# Sequence changes at a predicted nanobody interface with a plasmid stabilization protein

The target was a plasmid stabilization protein from Actinomycetes, possibly a single domain of it.

Target sequence: MRISFHPDVLKQLQRLARAELETALQLIIGLSHDPRPVNAKKLVGSQRDWRARFGQYRVVYSIDDVAGEVTVFNVAKRSDAYR

Starting nanobody sequence: QVQLVESGGGLVQAGDSLRLSCAASGRTSDDYIFAWFRQAPGKEREFVAAIFVRFNFPYYADSVRGRFTISKDNAKNTVNLRMNSLKSEDTAIYYCAAVTALSIGLFSSAPEYKYWGQGTQVTVSS

Co-folded model of the target and the binder:
């Protein structure tokens, strides 16, 4: 699967500590091989939007199986979900 | 536009080390992914390594992991490939490539890269 990043995601990744950044990038790269890992859930009310958790992170992305594309919209720590 | 020029290739013995450099010029930014590919005679172009510049994040083909190191020198605007423990199977023309990180397929997919250098020959004799 092809991975596309919303520009905001690059900024969000830049703000992470190094260990967290590497974990997040490994997760995102892994979506190109398996866009529906065991730690992912489809977002309620969405046709294509998914959430994957790894440690303290949540990655929000969409899957287009026909185009073979994953678009990453948001990367944040789970504690930031309230804002 | 980005222009890429490789250097540092040559003839070496098995077990030796060699350092390739890719000079990047033109409109570059931290939003680029740079990669090295290689092509042996009669084979398709093969992924070697990539670096996501903004994050200083390297990624390697399994065949070179632990032996090769990719890095970015921002002062010289070069992408370097240090190749240790060279084998005859590493003999190839090595190409530098670049693409913006906003949208990328697999790092190992040559068609995803927009800009290419001319290549530099590496020959490893046994």
């Amino acid at each position: 699967m092809r991975i596309s990043f919303h520009p905001d995601v690059l900024k969000q990744l830049q703000r992470l500590a190094r260990a967290e950044l590497e974990t997040a990038l490994q997760l995102i790269i892994g979506l190109s091989h398996d866009p529906r890992p065991v730690n992912a859930k489809k977002l309620v009310g969405s046709q294509r939007d998914w959430r994957a958790r790894f440690g303290q992170y949540r990655v929000v992305y969409s899957i287009d199986d026909v185009a073979g594309e994953v678009t990453v919209f948001n990367v944040a720590k789970r504690s930031d979900a309230y804002r | 536009q980005v222009q890429l020029v490789e250097s540092g290739g040559g003839l070496v013995q098995a077990g030796d080390s060699l350092r390739l450099s890719c000079a990047a010029s033109g409109r570059t930014s931290d939003d680029y992914i740079f990669a090295w590919f290689r092509q042996a005679p009669g084979k398709e172009r093969e992924f070697v390594a990539a670096i996501f510049v903004r994050f200083n994040f390297p990624y390697y083909a399994d065949s070179v992991r632990g032996r090769f190191t990719i890095s970015k020198d921002n002062a010289k605007n070069t992408v370097n490939l240090r190749m240790n423990s060279l084998k005859s199977e590493d003999t190839a023309i090595y190409y530098c490539a670049a693409v913006t990180a906003l949208s990328i397929g697999l790092f190992s997919s040559a068609p995803e890269y927009k800009y290419w250098g001319q290549g530099t020959q590496v020959t490893v004799s046994s």

All structures described below, and every reported gain, loss or neutral effect, are computational estimates, not measurements. Residues are numbered sequentially along each chain as shown, not by an antibody numbering scheme.

## Phe52 to Tyr, Phe57 to Gly and Leu102 to Phe

The first variant carried three substitutions in the starting design, which served as the template: Phe52 to Tyr and Phe57 to Gly in CDR2, and Leu102 to Phe in CDR3. Together they were predicted to be severely damaging, and the template was kept.

In the template, Phe57 packed against the target's helical residues Glu22, Leu25, Gln26 and Ile29. Phe52 lay only lightly against Phe5, Leu10 and Leu25, while Leu102 formed a backbone-to-backbone hydrogen bond with the target's Phe5. The variant's placement was too uncertain for new contacts to be read. Glycine has no side chain with which to replace the ring of Phe57, so lost apolar contact probably contributed, although the three effects could not be separated.

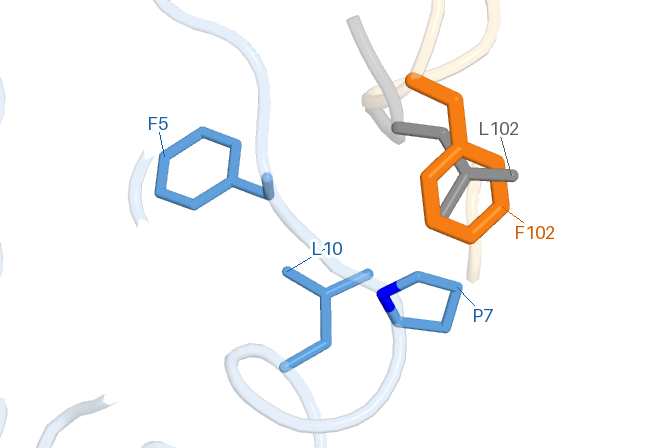
Close-up of Leu102 to Phe, with the variant laid onto the earlier design's pose: the old side chain is gray, the new one orange, and target residues Phe5, Pro7 and Leu10 are blue. In every panel, a dashed line is a polar contact in that particular model; the text counts only contacts that most of the models share.

## Arg54 to Lys and Phe57 to Arg

This variant changed two CDR2 residues, Arg54 to Lys and Phe57 to Arg. It underperformed the template in silico by a wide margin and was not carried forward.

Arg54 had packed on the target's Leu10 and Gln14, and Phe57 on Glu22, Leu25, Gln26 and Ile29. No dependable pose emerged for the variant. Lysine preserves the positive charge at position 54, whereas arginine at 57 puts a charge where an aromatic ring had faced Leu25 and Ile29. That mismatch is a plausible cause, and the nearby acidic Glu22 evidently did not compensate for it in the prediction.

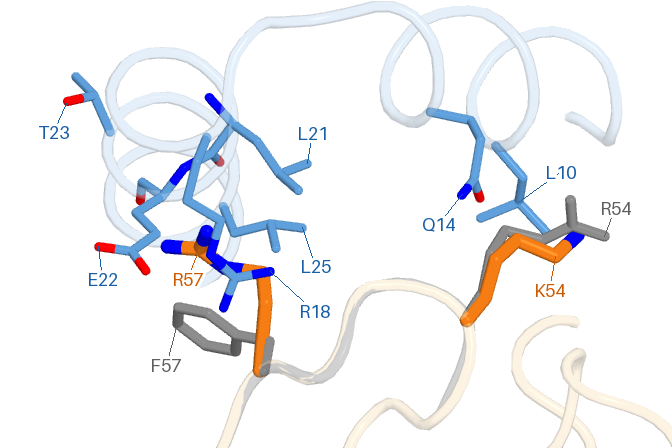
Close-up of Phe57 to Arg and Arg54 to Lys, with the variant laid onto the earlier design's pose, near target residues Leu10, Gln14, Arg18, Leu21, Glu22, Thr23 and Leu25.

## Asn56 to Gln and Glu112 to Gln

Here Asn56 in CDR2 and Glu112 in CDR3 were both replaced by glutamine. The pair was predicted to be tolerated, with essentially no change, so the template stayed as it was.

Asn56 used its backbone to hydrogen-bond to the target's Arg18, and Gln56 did the same. This probably explains why the longer side chain mattered little. At position 112, a salt bridge with the target's Arg2 gave way to a hydrogen bond with the same residue. The binder's Ile104 also gained packing on the target's Ile3. Any cost of losing the charge pair was either small or offset.

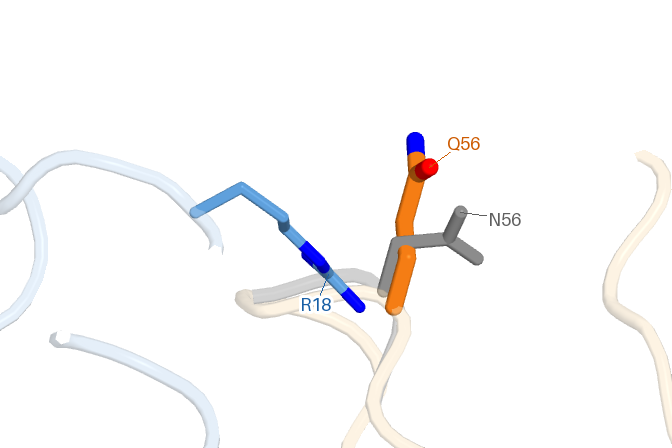
Close-up of Asn56 to Gln beside target residue Arg18.

## Ser103 to Gln and Gly105 to Glu

Two small CDR3 residues were enlarged, Ser103 to Gln and Gly105 to Glu. The variant was expected to hurt binding, and the template was retained.

Ser103 had lain lightly against the target's Arg2, Ile3 and Ser4, and Gly105 against Arg2 and Ile3. The new side chains could not be placed with confidence. Both are much larger than those they replaced, so crowding against the target's strand is a reasonable inference. The negative charge of Glu105 brought no predicted benefit, despite the proximity of Arg2.

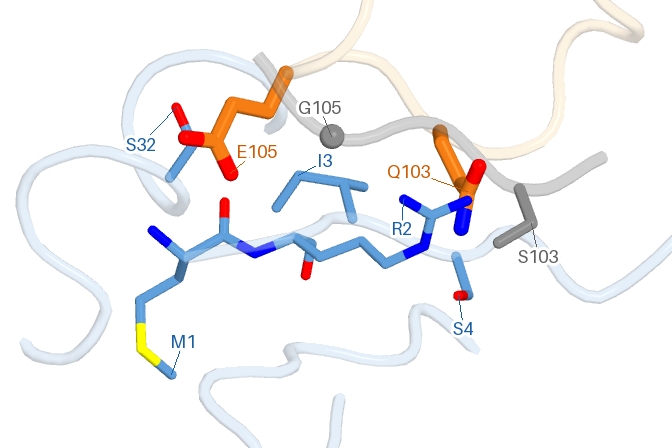
Close-up of Gly105 to Glu and Ser103 to Gln, with the variant laid onto the earlier design's pose, near target residues Met1, Arg2, Ile3, Ser4 and Ser32.

## Phe55 to Tyr and Gly105 to Thr

The next variant combined Phe55 to Tyr in CDR2 with Gly105 to Thr in CDR3. It was predicted to destabilize the complex strongly, leaving the template unchanged.

Phe55 was the most extensively engaged CDR2 side chain, packing on the target's Leu10, Leu13, Gln14, Leu21 and Leu25, while its backbone hydrogen-bonded to Arg18. Gly105 had only slight contact with Arg2 and Ile3. Neither replacement had a reliable modelled position. Tyrosine adds a polar hydroxyl to a ring surrounded largely by leucines, which may have been unfavorable, but the contribution of Thr105 remained unresolved.

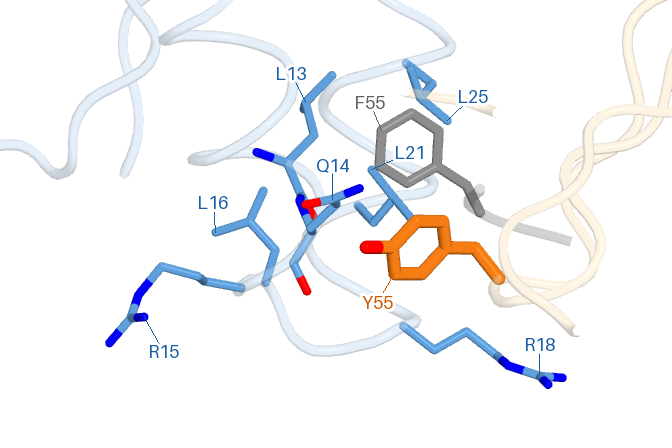
Close-up of Phe55 to Tyr, with target residues Leu13, Gln14, Arg15, Leu16, Arg18, Leu21 and Leu25.

## Arg54 to Tyr, Leu102 to Ala and Phe107 to Trp

This variant joined Arg54 to Tyr in CDR2 with Leu102 to Ala and Phe107 to Trp in CDR3. The combination was predicted to be damaging and was set aside.

Tyr54 kept the packing of Arg54 on the target's Leu10 and Gln14 and added a hydrogen bond to Gln14. Trp107 still packed on Ile29, as Phe107 had. The visible loss was at position 102, where the backbone hydrogen bond with Phe5 disappeared and alanine made only faint contact with Ser4 and Phe5. That loss may have mattered, but the combination did not isolate it.

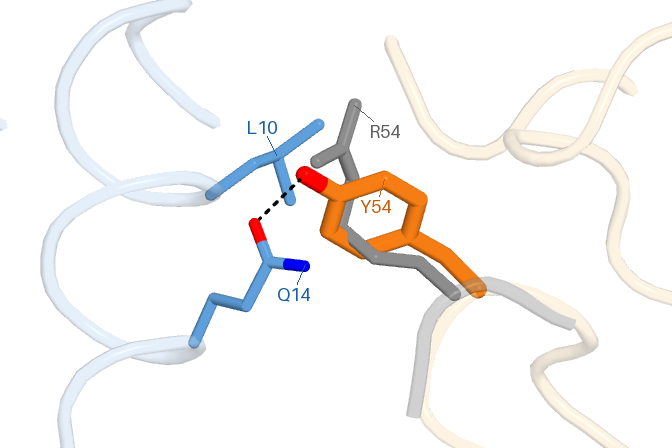
Close-up of Arg54 to Tyr beside target residues Leu10 and Gln14.

## Ile104 to Gly, Leu106 to Ala and Lys114 to Tyr

Three CDR3 residues changed together: Ile104 to Gly, Leu106 to Ala and Lys114 to Tyr. This variant outperformed the template in silico, and all three substitutions were carried forward.

The gain came despite direct losses. Ile104 gave up its backbone hydrogen bond with the target's Ile3, and position 106 lost its packing on Ser32 and His33. Residue 114 had no steady target contact before or after. Elsewhere, the binder's Tyr59 now packed on Ile29, and Ala101 both packed on Phe5 and took over the backbone hydrogen bond to it that Leu102 had made. One inference is that the smaller side chains at 104 and 106 let the loop settle differently; the role of Tyr114 was unclear.

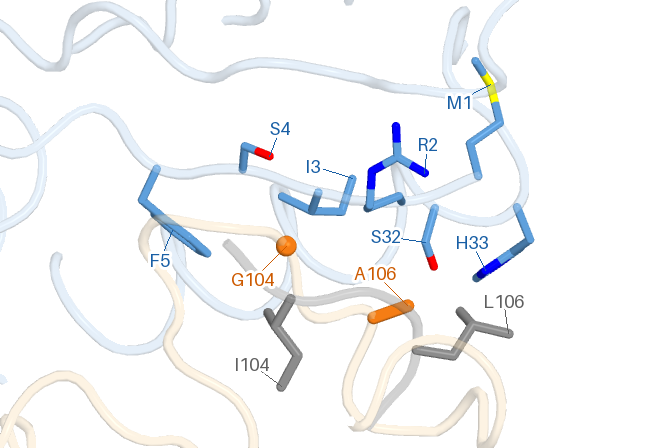
Close-up of Ile104 to Gly and Leu106 to Ala, with target residues Met1, Arg2, Ile3, Ser4, Phe5, Ser32 and His33.

## Gly105 to Ser and Pro111 to Gly

Gly105 to Ser and Pro111 to Gly, both in CDR3, were introduced into the updated template. The pair was predicted to be advantageous and became part of the next template.

In the updated template, Gly105 made a backbone-to-backbone hydrogen bond with the target's Ile3, and Ser105 preserved it. Residue 111 lacked steady target contact in both designs. The listed contacts therefore do not explain the improvement. They show only that a small polar side chain at 105 was compatible with the hydrogen bond to the strand.

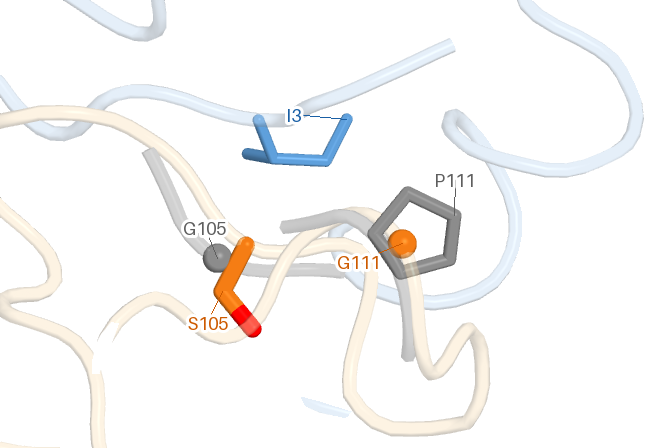
Close-up of Gly105 to Ser and Pro111 to Gly, with target residue Ile3.

## Ala101 to Val and Ala110 to Ser

This variant introduced Ala101 to Val and Ala110 to Ser in CDR3. It was predicted to destabilize the complex, so neither substitution was kept.

Val101 packed on the target's Phe5 and Leu10, whereas Ala101 had packed on Phe5 alone, but the backbone hydrogen bond with Phe5 was lost. Phe52 also lost packing on Leu10, and Leu102 lost its packing on Pro7, while Phe107 gained contact with Ile3. Residue 110 touched nothing steadily in either design. The added bulk of valine may have disturbed the neighboring contacts, giving up more than it gained.

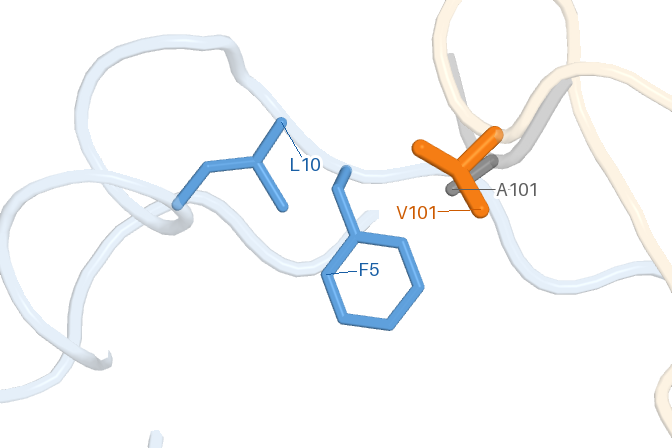
Close-up of Ala101 to Val beside target residues Phe5 and Leu10.

## Leu102 to Phe and Ala106 to Val

Two CDR3 side chains were enlarged, Leu102 to Phe and Ala106 to Val. The variant was expected to hurt binding badly, and the template remained in place.

This happened even though both new residues gained contacts. Phe102 packed on the target's Pro7 and Leu10, where Leu102 had reached only Pro7, and Val106 packed on Arg2, where Ala106 had merely grazed Met1 and Ser32. Meanwhile, Ala101 lost its packing on Phe5. Extra bulk may have strained the loop, but the contacts alone do not account for so large a loss.

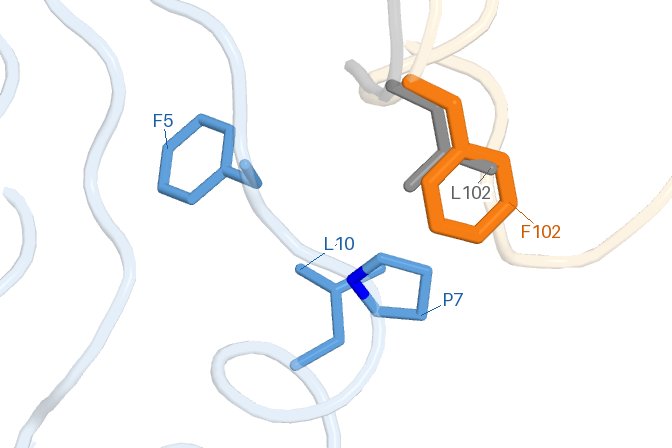
Close-up of Leu102 to Phe, with target residues Phe5, Pro7 and Leu10.

## Ala101 to Val and Ser109 to Leu

Ala101 to Val was combined here with Ser109 to Leu, also in CDR3. The result underperformed the template in silico, and the template was unchanged.

Val101 again packed on the target's Phe5 and Leu10 without the backbone hydrogen bond to Phe5, and Phe52 again lost packing on Leu10. Leu109, like Ser109, found no steady partner on the target. The lost hydrogen bond is a plausible contributor, since the larger apolar side chain at 109 brought no contact to offset it.

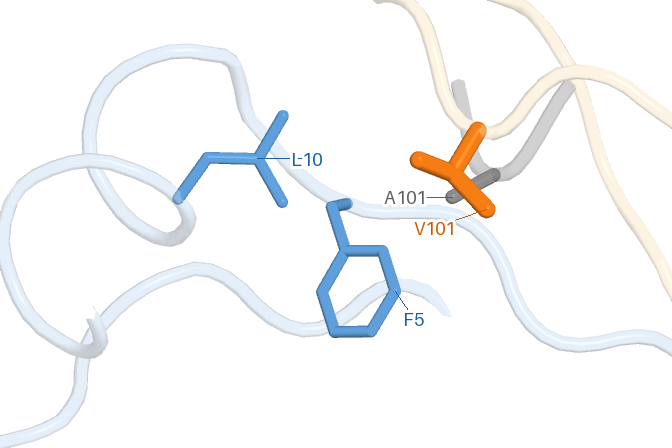
Close-up of Ala101 to Val, with target residues Phe5 and Leu10.

## Ala101 to Val, Ser109 to Leu and Ala110 to Ser

This variant united Ala101 to Val, Ser109 to Leu and Ala110 to Ser. It was predicted to be damaging, and none of the three entered the template.

Leu109 now packed on the target's Ile29, and Phe107 gained both packing on Ile3 and a backbone hydrogen bond with it. Against this, Val101 barely met Leu10 and kept neither its packing on Phe5 nor its hydrogen bond. Phe52 lost Phe5 and Leu10, and Leu102 lost Pro7. Residue 110 remained without steady contact. The new contacts apparently did not repay the broader losses around Phe5 and Leu10.

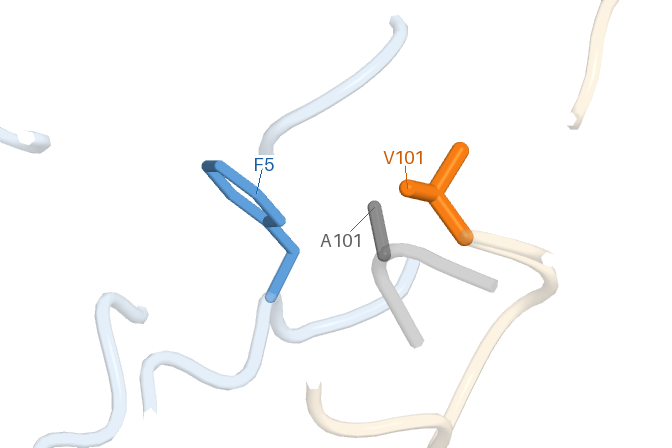
Close-up of Ala101 to Val beside target residue Phe5.

## Phe55 to Tyr, Ser105 to Lys and Ala106 to Asp

Phe55 to Tyr in CDR2 was tested with Ser105 to Lys and Ala106 to Asp in CDR3. The variant was predicted to be severely damaging, and the template was retained.

Phe55 still occupied its leucine-rich site on the target, Ser105 held the backbone hydrogen bond with Ile3, and Ala106 sat lightly near Met1 and Ser32. None of these arrangements could be confirmed in the variant, whose pose was unreliable. The changes placed a hydroxyl in an apolar site and two charges in a closely fitted loop. Either could have contributed, and the combination does not rank them.

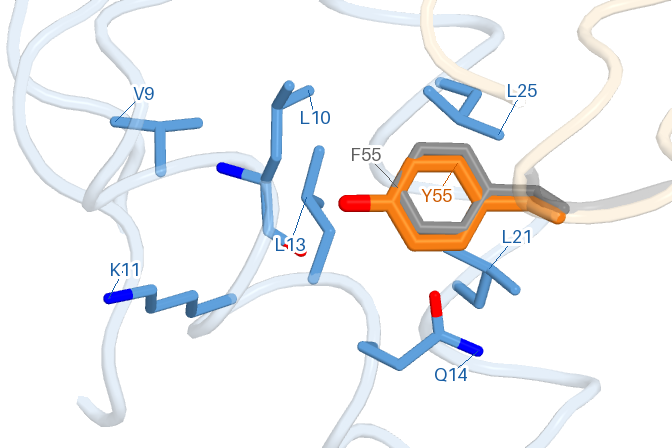
Close-up of Phe55 to Tyr, with the variant laid onto the earlier design's pose, near target residues Val9, Leu10, Lys11, Leu13, Gln14, Leu21 and Leu25.

## Phe52 to Tyr and Pro58 to Thr

Two CDR2 substitutions followed, Phe52 to Tyr and Pro58 to Thr. They were predicted to destabilize the complex markedly and were not adopted.

Phe52 now packed firmly on the target's Phe5, Leu10 and Leu25, while Pro58 had no steady target contact. The modelled variant gave no trustworthy view of either replacement. A tyrosine hydroxyl may have suited this apolar surroundings poorly, although replacing proline could also have altered the CDR2 loop.

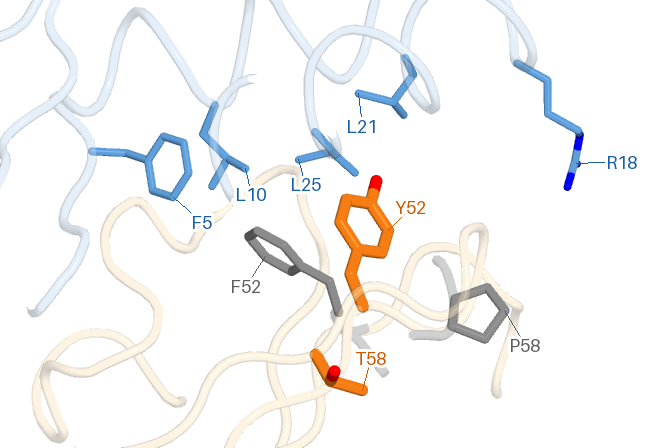
Close-up of Phe52 to Tyr and Pro58 to Thr, with target residues Phe5, Leu10, Arg18, Leu21 and Leu25.

## Tyr59 to Ile, Ala101 to Ser and Ser103 to Tyr

This variant changed Tyr59 to Ile in CDR2, and Ala101 to Ser and Ser103 to Tyr in CDR3. It fell far below the template in silico, which was therefore kept.

Tyr59 had packed on the target's Ile29. Ala101 had packed on Phe5 and formed a backbone hydrogen bond with it, and Ser103 had brushed Arg2 and Ser4. The replacements had no well-defined pose. Serine is more polar than alanine against Phe5, and tyrosine is far bulkier than serine at 103; either might have been unfavorable, but the separate effects are unknown.

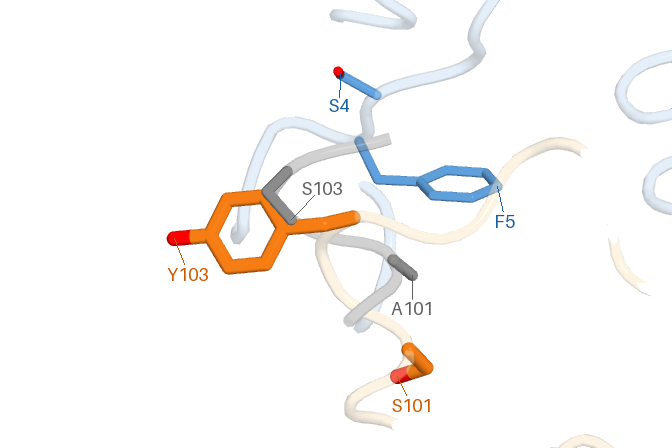
Close-up of Ala101 to Ser and Ser103 to Tyr, with target residues Ser4 and Phe5.

## Phe107 to His and Ser108 to Gly

The last variant paired Phe107 to His with Ser108 to Gly in CDR3. It was predicted to be strongly damaging, and the template stood.

Phe107 had packed on the target's Ile29, and Ser108 had made slight contact with His33. Neither new residue could be positioned with confidence. Histidine is smaller and more polar than phenylalanine, so it was probably a weaker partner for Ile29, though the effect of Gly108 was not isolated.

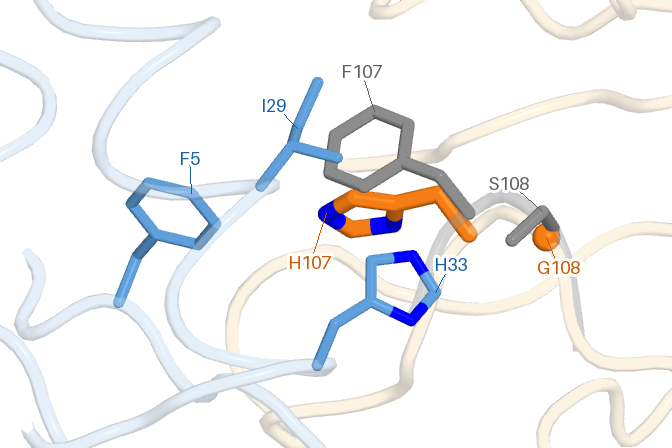
Close-up of Phe107 to His and Ser108 to Gly, with the variant laid onto the earlier design's pose, near target residues Phe5, Ile29 and His33.

## The best predicted design

The best design overall combined Ile104 to Gly, Gly105 to Ser, Leu106 to Ala, Pro111 to Gly and Lys114 to Tyr. It was predicted to be far better than the starting design, with moderate confidence in its modelled interface.

Final nanobody sequence: QVQLVESGGGLVQAGDSLRLSCAASGRTSDDYIFAWFRQAPGKEREFVAAIFVRFNFPYYADSVRGRFTISKDNAKNTVNLRMNSLKSEDTAIYYCAAVTALSGSAFSSAGEYYYWGQGTQVTVSS

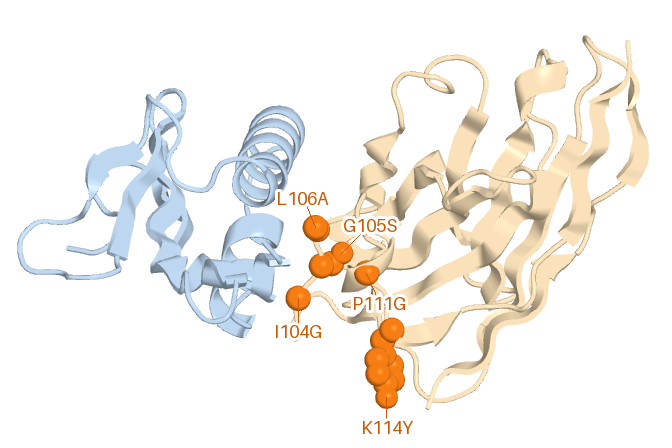
The whole final complex, with the target in pale blue, the binder in pale orange, and the side chains that differ from the start as orange spheres.

## What this target wants from a binder

The predictions favor an apolar, largely aromatic CDR2 surface against the target's helices. Phe52, Phe55 and Phe57 carried much of it, meeting Leu10, Leu13, Leu21, Leu25 and Ile29. Tyrosine at 52 or 55, and glycine or arginine at 57, appeared only in strongly unfavorable combinations. Keeping phenylalanine at all three is the cautious choice. Tyr59 added contact with Ile29, and its one replacement, isoleucine, also came in a failed combination.

At position 56 the backbone hydrogen bond to Arg18 seemed to matter more than the side chain, since glutamine was tolerated. Position 54 remained unresolved: lysine and tyrosine were tried only alongside other changes.

In CDR3, the predictions favor small residues where the loop meets the target's edge strand. Ala101 suited Phe5, and every variant with valine or serine there lost ground. Serine at 105 accompanied an improvement, whereas glutamate, threonine and lysine did not. Gly104 and Ala106 arrived together in a favorable variant, and larger or charged replacements at 106 fared poorly in combination. Ser103 is likewise best left small. Leucine at 102 appeared preferable to alanine or phenylalanine, and an aromatic residue at 107 kept contact with Ile29. At 112, glutamate and glutamine both engaged Arg2 and seemed interchangeable.

The main things to avoid are polar groups or charges among the helix-facing aromatics, and bulk near the strand. More contacts did not guarantee a better prediction: several variants gained packing yet ranked lower. Because the substitutions were tested in groups, these preferences remain provisional for individual positions.